# Side-chain swaps in a minibinder against a Sphingobacterium peptidase-domain protein

The starting design was an 81-residue minibinder modelled against a Peptidase S24/S26A/S26B/S26C domain-containing protein from Sphingobacterium. Every structure and outcome here was computed, and none was tested in the lab.

Target sequence: MLKLTTTPSKSNVKAKCHYFEAQGNSMNNGKIYNAITDGMVLQCSEVPKDEWSAKIPELIAFSCVFMMYDGDIILKSVYYVSQDCKTITLRSLNSNKKEYPDFEIELANVRTVYIVDKRVI

Starting binder: QRYSPSDSDSLGRATALEPLATSPDPSIPLLIRPPPAKDPSDPDRARPRFYIIDADGRRLARGDGLTRAEIRAIFERVAAQ

Predicted structure:
């Protein structure tokens, strides 16, 4: 039986995507291109832990997901990374600072870091 | 300054989505939001929120109120088209 032509059979295993559902309005800045709204699905990629010290400082202004050892999953933009890369100041894209203040986390308390690559529209 | 407890909305939370089953077409992810409880005593009776996403990253479908078996049936019909 002749094989029907298909796409080339080279092994193009795509890197694993991690998906998260956003909750609430803290990342909703009202801008069509940037806003992350309640219930929005986010396609993310993991930053391997052995790359954190090199890559996390480059994530300033990026939206990231922090999976904490205590079970919390935090979705925020990176505002500041300490010089020793032990703490990160997180900022909500929603500009209401009374409701969504900046806060600091310790990287020692973080299990996994993800970069938000795209919003699933 | 340290992480301060506040309303969960203030923290900006997310929920990890899980693949329901291995798809014969990995370019069409089928994802569920697991129930909040970590008790898997009867996952077949759970009615998780689900999402079907195409290869371009667009949402083909979403829903809730269906069991995993019902969701899989919807996925197979969508994937066959």
């Amino acid at each position: 039986m002749l094989k029907l032509t298909t796409t080339p059979s080279k092994s193009n295993v795509k890197a694993k995507c991690h998906y998260f559902e956003a909750q609430g309005n803290s990342m909703n800045n009202g801008k069509i291109y940037n806003a992350i709204t309640d219930g929005m699905v986010l396609q993310c990629s993991e930053v391997p832990k052995d790359e954190w010290s090199a890559k996390i400082p480059e994530l300033i202004a990026f939206s990231c997901v922090f999976m904490m050892y205590d079970g919390d999953i935090i979705l925020k933009s990176v505002y500041y990374v300490s010089q020793d890369c032990k703490t990160i100041t997180l900022r909500s894209l929603n500009s209401n600072k009374k409701e969504y203040p900046d806060f600091e986390i310790e990287l020692a308390n973080v299990r996994t870091v993800y970069i938000v690559d795209k919003r699933v529209i | 300054q340290r992480y301060s407890p506040s309303d969960s909305d203030s923290l900006g939370r997310a929920t990890a989505l899980e693949p329901l089953a291995t798809s014969p077409d990995p370019s069409i992810p089928l994802l569920i939001r697991p129930p909040p409880a970590k008790d898997p005593s009867d996952p077949d009776r759970a009615r998780p929120r689900f999402y079907i996403i195409d290869a371009d990253g667009r949402r083909l479908a979403r829903g809730d109120g269906l069991t995993r078996a019902e969701i899989r049936a919807i996925f197979e019909r969508v994937a066959a088209q």

The binder's first strand, Gly12 to Ala16, lay between two target strands. Together with Leu17, it made backbone hydrogen bonds to the target's Tyr19, Glu21 and Gln23 on one side and Ile73 and Leu75 on the other. The binder's Arg33, Arg49 and Tyr51 converged on target Glu21, while its Leu17, Leu31 and Ile53 rested against target Tyr19. At the edges, binder Gln1 and Tyr3 paired with target Glu104, and binder Arg59 with target Ile121.

Each trial was made from the baseline, meaning the best design up to that point. Swaps always refer to binder residues.

## Trial 1

A16I, L31M and I53F together were predicted to diminish binding. Ile16 still touched target Phe20, Met31 stayed on target Tyr19, and Phe53 added target Val41 to its contacts with Tyr19 and Val120. However, binder Arg59 lost its backbone bond to target Ile121. The extra bulk may have nudged that edge away.

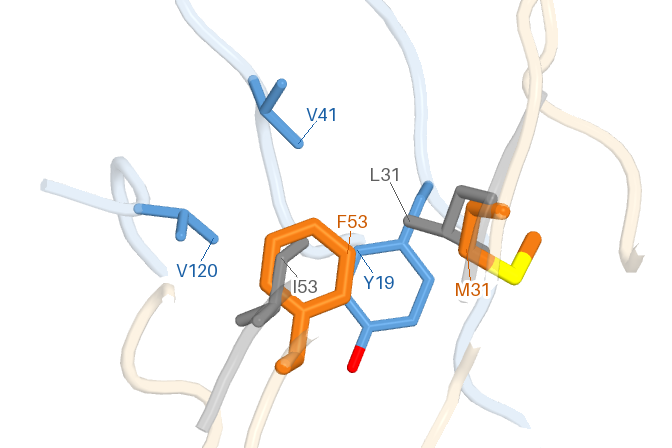
I53F and L31M near target Tyr19, Val41 and Val120, with old side chains gray, new ones orange and target residues blue. Throughout, dashed lines are the polar contacts of just the one model drawn; the text counts only contacts that most of the models share.

## Trial 2

With S10P, L11D and A16P, predicted binding was about the same, so the baseline stayed. Leu11 had packed against target Phe103 and bonded through its backbone to Lys76. Asp11 instead hydrogen-bonded to target Tyr100 and the backbone of Asn25 and Ser26, a natural arrangement for a carboxylate. Pro10 only grazed the target, and Pro16 touched its Phe20 and Ile73. The contacts do not explain why the new bonds brought no net gain.

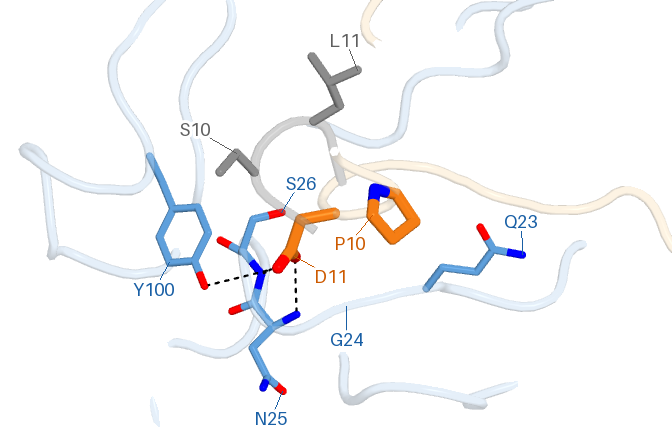
L11D and S10P by target Gln23 to Ser26 and Tyr100, with the old binder laid onto the new pose.

## Trial 3

The variant carrying Q1L, R13H and R49L scored below the baseline. His13 packed along target Ile74 to Lys76, and Leu1 against target Pro101 and Phe103. But two salt bridges went, from Arg13 to target Asp72 and from Arg49 to target Glu21. The binder also shifted, and its Arg59 released target Ile121. The new packing apparently could not cover the combined losses.

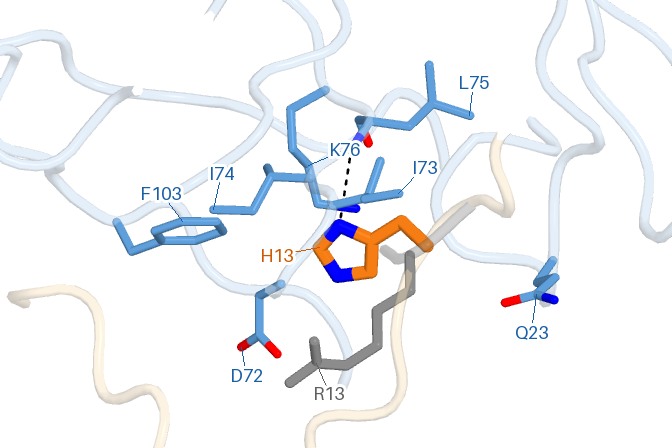
R13H among target Gln23, Asp72 to Lys76 and Phe103.

## Trial 4

D9M, R13Q and L17F gave much weaker predicted binding, and the binder could not be placed reliably. Asp9 had hardly reached the target, whereas Arg13 had paired with its Asp72, and Leu17 had nestled among its Tyr19, Phe20, Glu21 and Val41. A rigid ring might fit that spot poorly, though no swap was tested alone.

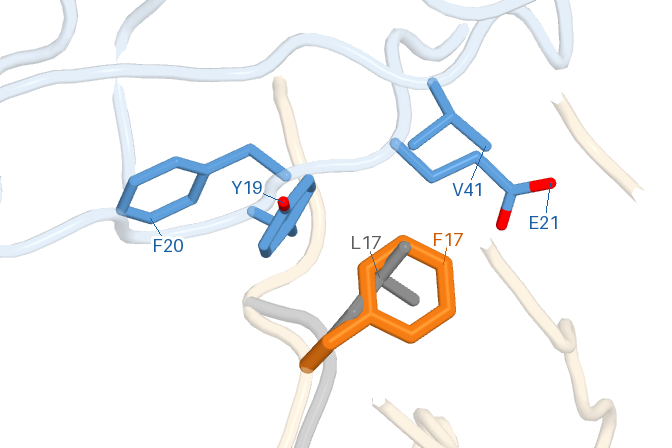
L17F beside target Tyr19, Phe20, Glu21 and Val41.

## Trial 5

Combining R13I, T15N and L17R was predicted to diminish binding sharply. No trustworthy complex emerged, so only the old contacts offer clues. All three positions had made backbone bonds to the target's Tyr19 to Gln23 strand. Asparagine favors strands less than threonine does, and arginine put a charge where leucine had packed, so either could have unsettled the pairing.

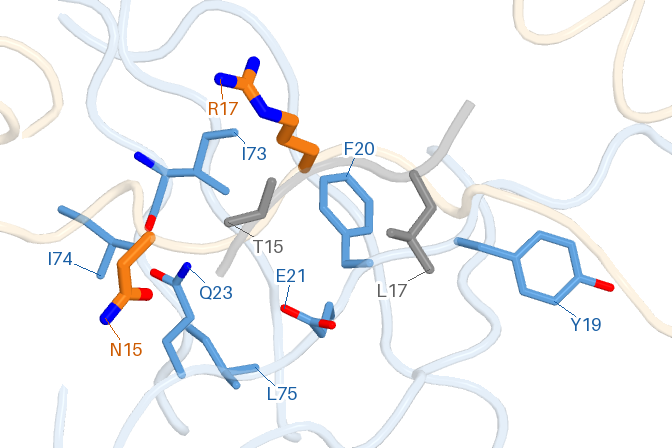
T15N and L17R near target Tyr19 to Glu21, Gln23 and Ile73 to Leu75, with the variant laid onto the earlier design's pose.

## Trial 6

A design with R13L, T15V and R49Y was predicted to bind worse, and its position was uncertain. The swaps removed the groups that had formed salt bridges to target Asp72 and Glu21 and a hydrogen bond to target Gln23. Losing all three at once may have been too much.

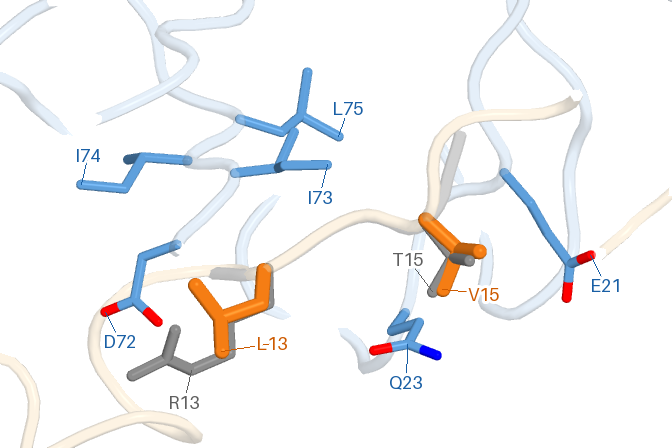
R13L and T15V near target Glu21, Gln23 and Asp72 to Leu75.

## Trial 7

A14T, L17E and G57W scored far below the baseline, with no dependable placement. Ala14 had fitted against target Phe20 while pairing with Ile73, perhaps leaving little room for a branch. Glu17 brought a negative charge close to target Glu21, and Trp57 put a large ring where glycine had skimmed the target's C-terminus. Any of these could have contributed.

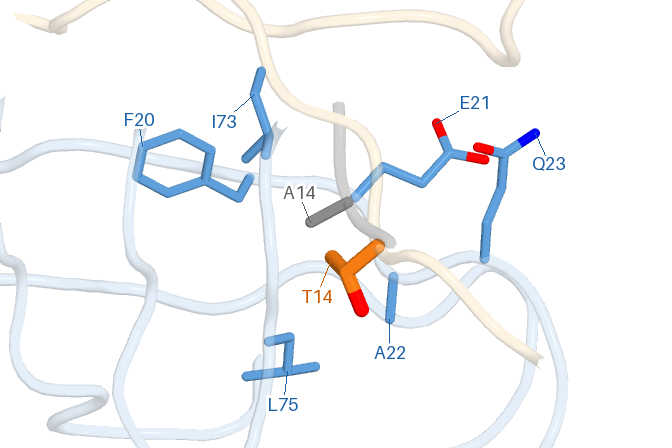
A14T among target Phe20 to Gln23, Ile73 and Leu75.

## Trial 8

R2L with R13I left predicted binding essentially unchanged, and the baseline was kept. Position 2 only brushed the target either way. Ile13 gave up the salt bridge to target Asp72 but held the backbone bond to target Gln23. That bridge therefore looked dispensable here, and R13I alone probably did not account for trial 5.

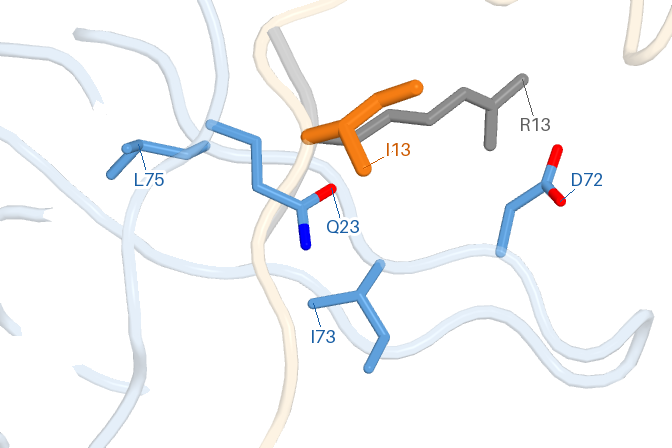
R13I near target Gln23, Asp72, Ile73 and Leu75.

## Trial 9

Predicted binding was far weaker with T15R and Y51R, and the model settled on no clear arrangement. Thr15 had hydrogen-bonded to target Gln23, while Tyr51 had bonded to target Glu21 and packed on Val41. Binder Arg33 and Arg49 already attended that glutamate, so two more arginines may have crowded the site with positive charge.

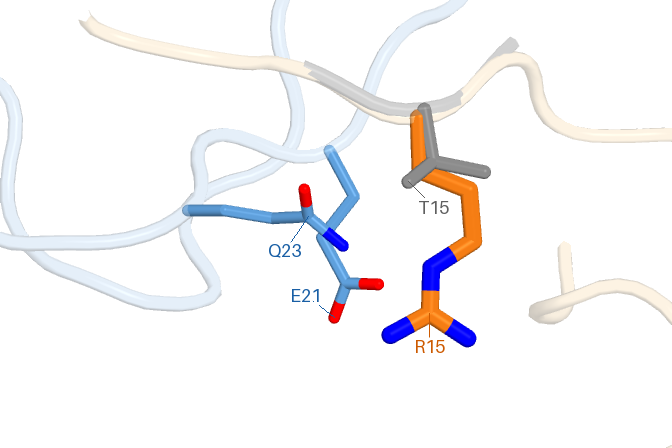
T15R beside target Glu21 and Gln23.

## Trial 10

S4R and T15V were predicted to boost binding, and this pair became part of the baseline. Val15 kept the backbone bond to target Glu21 and packed against Gln23, where threonine had made a hydrogen bond. Valine has threonine's shape, lacks its hydroxyl and suits strands well. Position 4 made no lasting contact before or after, so the visible change was at 15. Still, an indirect effect of Arg4 cannot be excluded, and Val15 had not rescued trial 6.

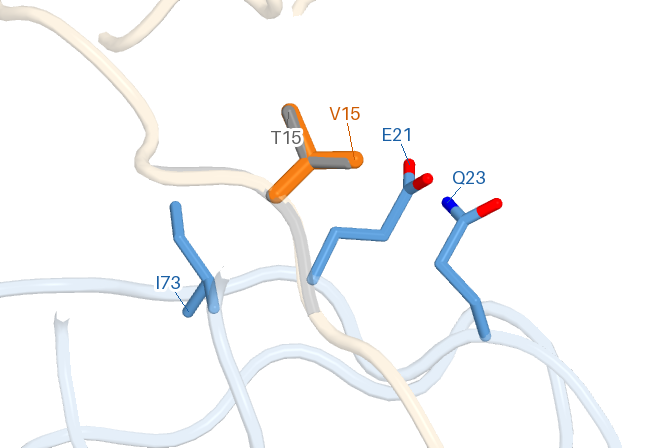
T15V near target Glu21, Gln23 and Ile73.

## Trial 11

The set A16L, L31F and R59K was predicted to bind much worse. Leu16 and Phe31 still touched target Phe20 and Tyr19, respectively, but Lys59 did not keep the backbone bond to target Ile121. Binder Leu17, Pro29 and Ile53 also lost packing on target Glu21, Tyr19 and Val120, in that order. As in trial 1, larger residues at 16 and 31 may have pried the surfaces apart.

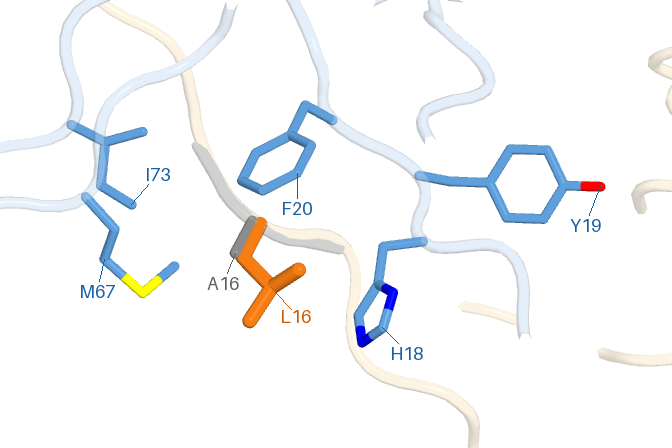
A16L near target His18 to Phe20, Met67 and Ile73.

## Trial 12

L31F, R33E and R59K fell far below the baseline in the prediction and yielded no credible complex. Arg33 had packed against target Glu21 and formed a salt bridge with it, so glutamate there would be expected to repel. The other two swaps had also featured in trial 11, so the charge reversal cannot take sole blame.

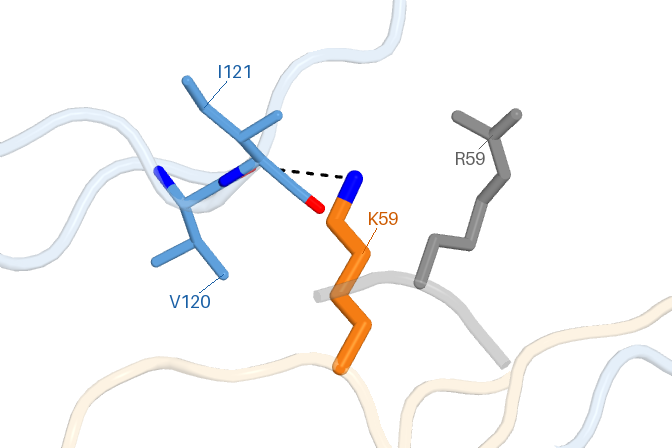
R59K beside target Val120 and Ile121.

## Trial 13

I53L and G57H weakened predicted binding. His57 reached target Lys14 and hydrogen-bonded to Tyr19, but Leu53 kept only Tyr19 and let go of target Val120. Farther away, binder Gln1 lost its packing on target Phe103, as did Tyr3 on target Met68 and Asp72. Isoleucine's branching may suit the surface near Val120 better, though the histidine could also have altered the fit.

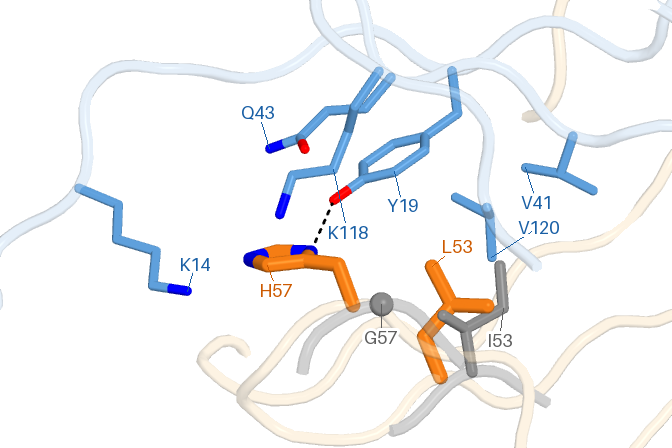
G57H and I53L among target Lys14, Tyr19, Val41, Gln43, Lys118 and Val120.

## Trial 14

With V15T, R33Y and G57I, the design was predicted to bind far worse and had no well-defined position. Thr15 merely restored the starting residue, which had allowed a stable pose. Tyr33 could not replace the salt bridge to target Glu21, and Ile57 may have been too bulky beside the target's C-terminus.

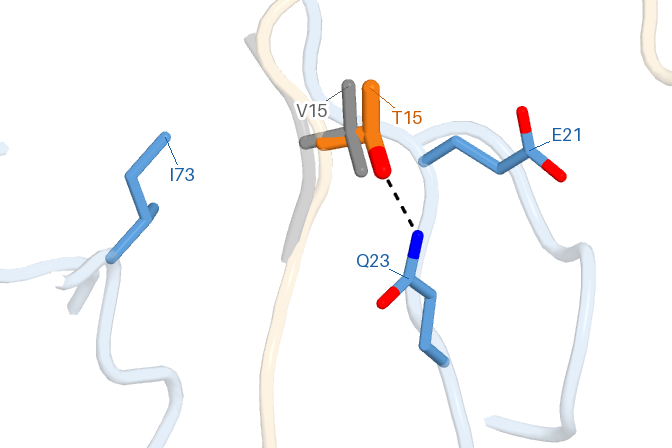
V15T near target Glu21, Gln23 and Ile73.

## Trial 15

L11M plus R33P was predicted to diminish binding greatly, leaving the placement unresolved. Methionine was a fairly mild replacement for the leucine on target Phe103. Proline removed the charge facing target Glu21 and restricted the backbone. All three variants lacking Arg33 had fared very badly, which suggested it mattered, although each carried other swaps.

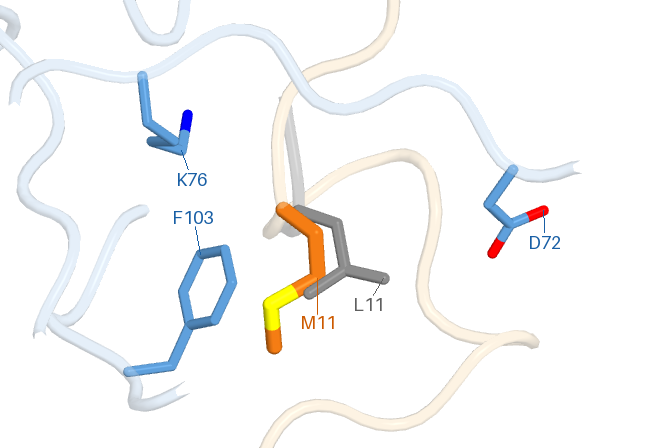
L11M near target Asp72, Lys76 and Phe103.

## Trial 16

L11D, P29V and G57A scored above the baseline and were all carried forward. The binder shifted, and Asp11 left leucine's site at target Phe103 to hydrogen-bond with target Ser26, Tyr100 and the Asn25 and Ser26 backbone. Val29 packed on target Tyr19, as proline had. Where glycine had made only glancing contact, Ala57 packed against target Lys118 and Val120 and formed a backbone bond with Ile121. A methyl group seemed to be enough for that space.

These gains apparently outweighed some lost packing at binder Gln1 and Tyr3. Asp11 had brought no net gain with different partners in trial 2, so the credit belonged to the combination.

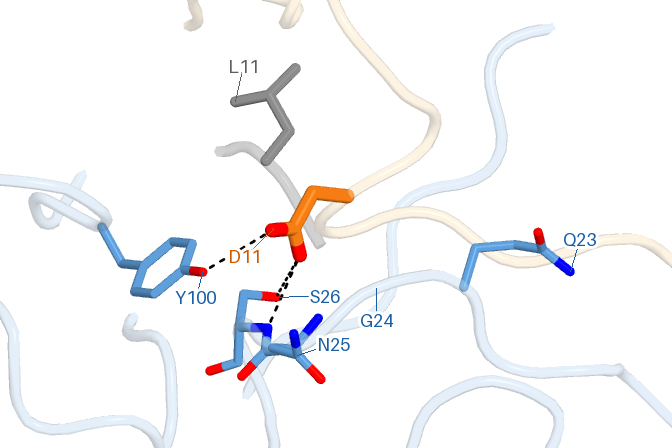
L11D by target Gln23 to Ser26 and Tyr100, with the old binder laid onto the new pose.

## Trial 17

V15Q and G63E made predicted binding much weaker. Gln15 kept the backbone bond to target Glu21 and traded packing on Gln23 for a hydrogen bond. The binder moved, its Tyr3 gaining contacts with target Glu104 and Ile105 while its Val29 left target Tyr19. Glutamine may support the strand less well than valine. Position 63 had no consistent target contact, but replacing a glycine could have strained the binder's own fold.

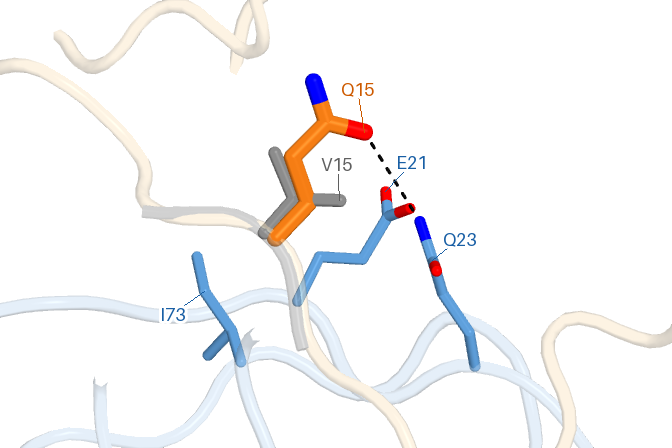
V15Q near target Glu21, Gln23 and Ile73.

## The best design and what the target favors

The best design came from trial 16 and carried S4R, L11D, T15V, P29V and G57A. It was predicted to bind far better than the start, with a confidently modelled interface.

Its sequence: QRYRPSDSDSDGRAVALEPLATSPDPSIVLLIRPPPAKDPSDPDRARPRFYIIDADARRLARGDGLTRAEIRAIFERVAAQ

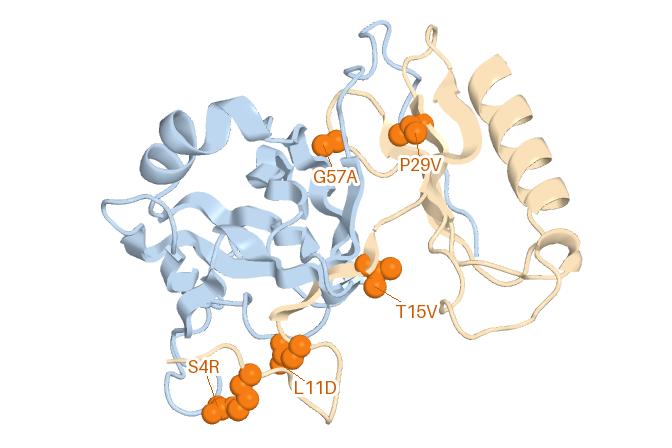
The whole final complex, with the target pale blue, the binder pale orange and side chains that differ from the start as orange spheres.

The predictions favor a binder whose residues 12 to 17 pair by backbone with both target strands. Along that stretch, they favor alanine at 14 and 16 against target Phe20, valine at 15 against target Gln23, and leucine at 17 near target Val41. Position 13 appears more forgiving, since isoleucine could stand in for arginine.

Around that core, the favored pattern has binder Arg33, Arg49 and Tyr51 facing target Glu21, Val29 and Leu31 on target Tyr19, and Ile53 on target Val120. Binder Asp11 supplies hydrogen-bond acceptors for the target's Asn25 and Ser26 loop, while Ala57 and Arg59 hold the backbone of target Ile121.

The predictions argue against bulkier residues at 31 or 57, long polar side chains at 15, charges at 17, and removing positive charge near target Glu21. Because every trial combined swaps, these preferences are inferences from groups of changes.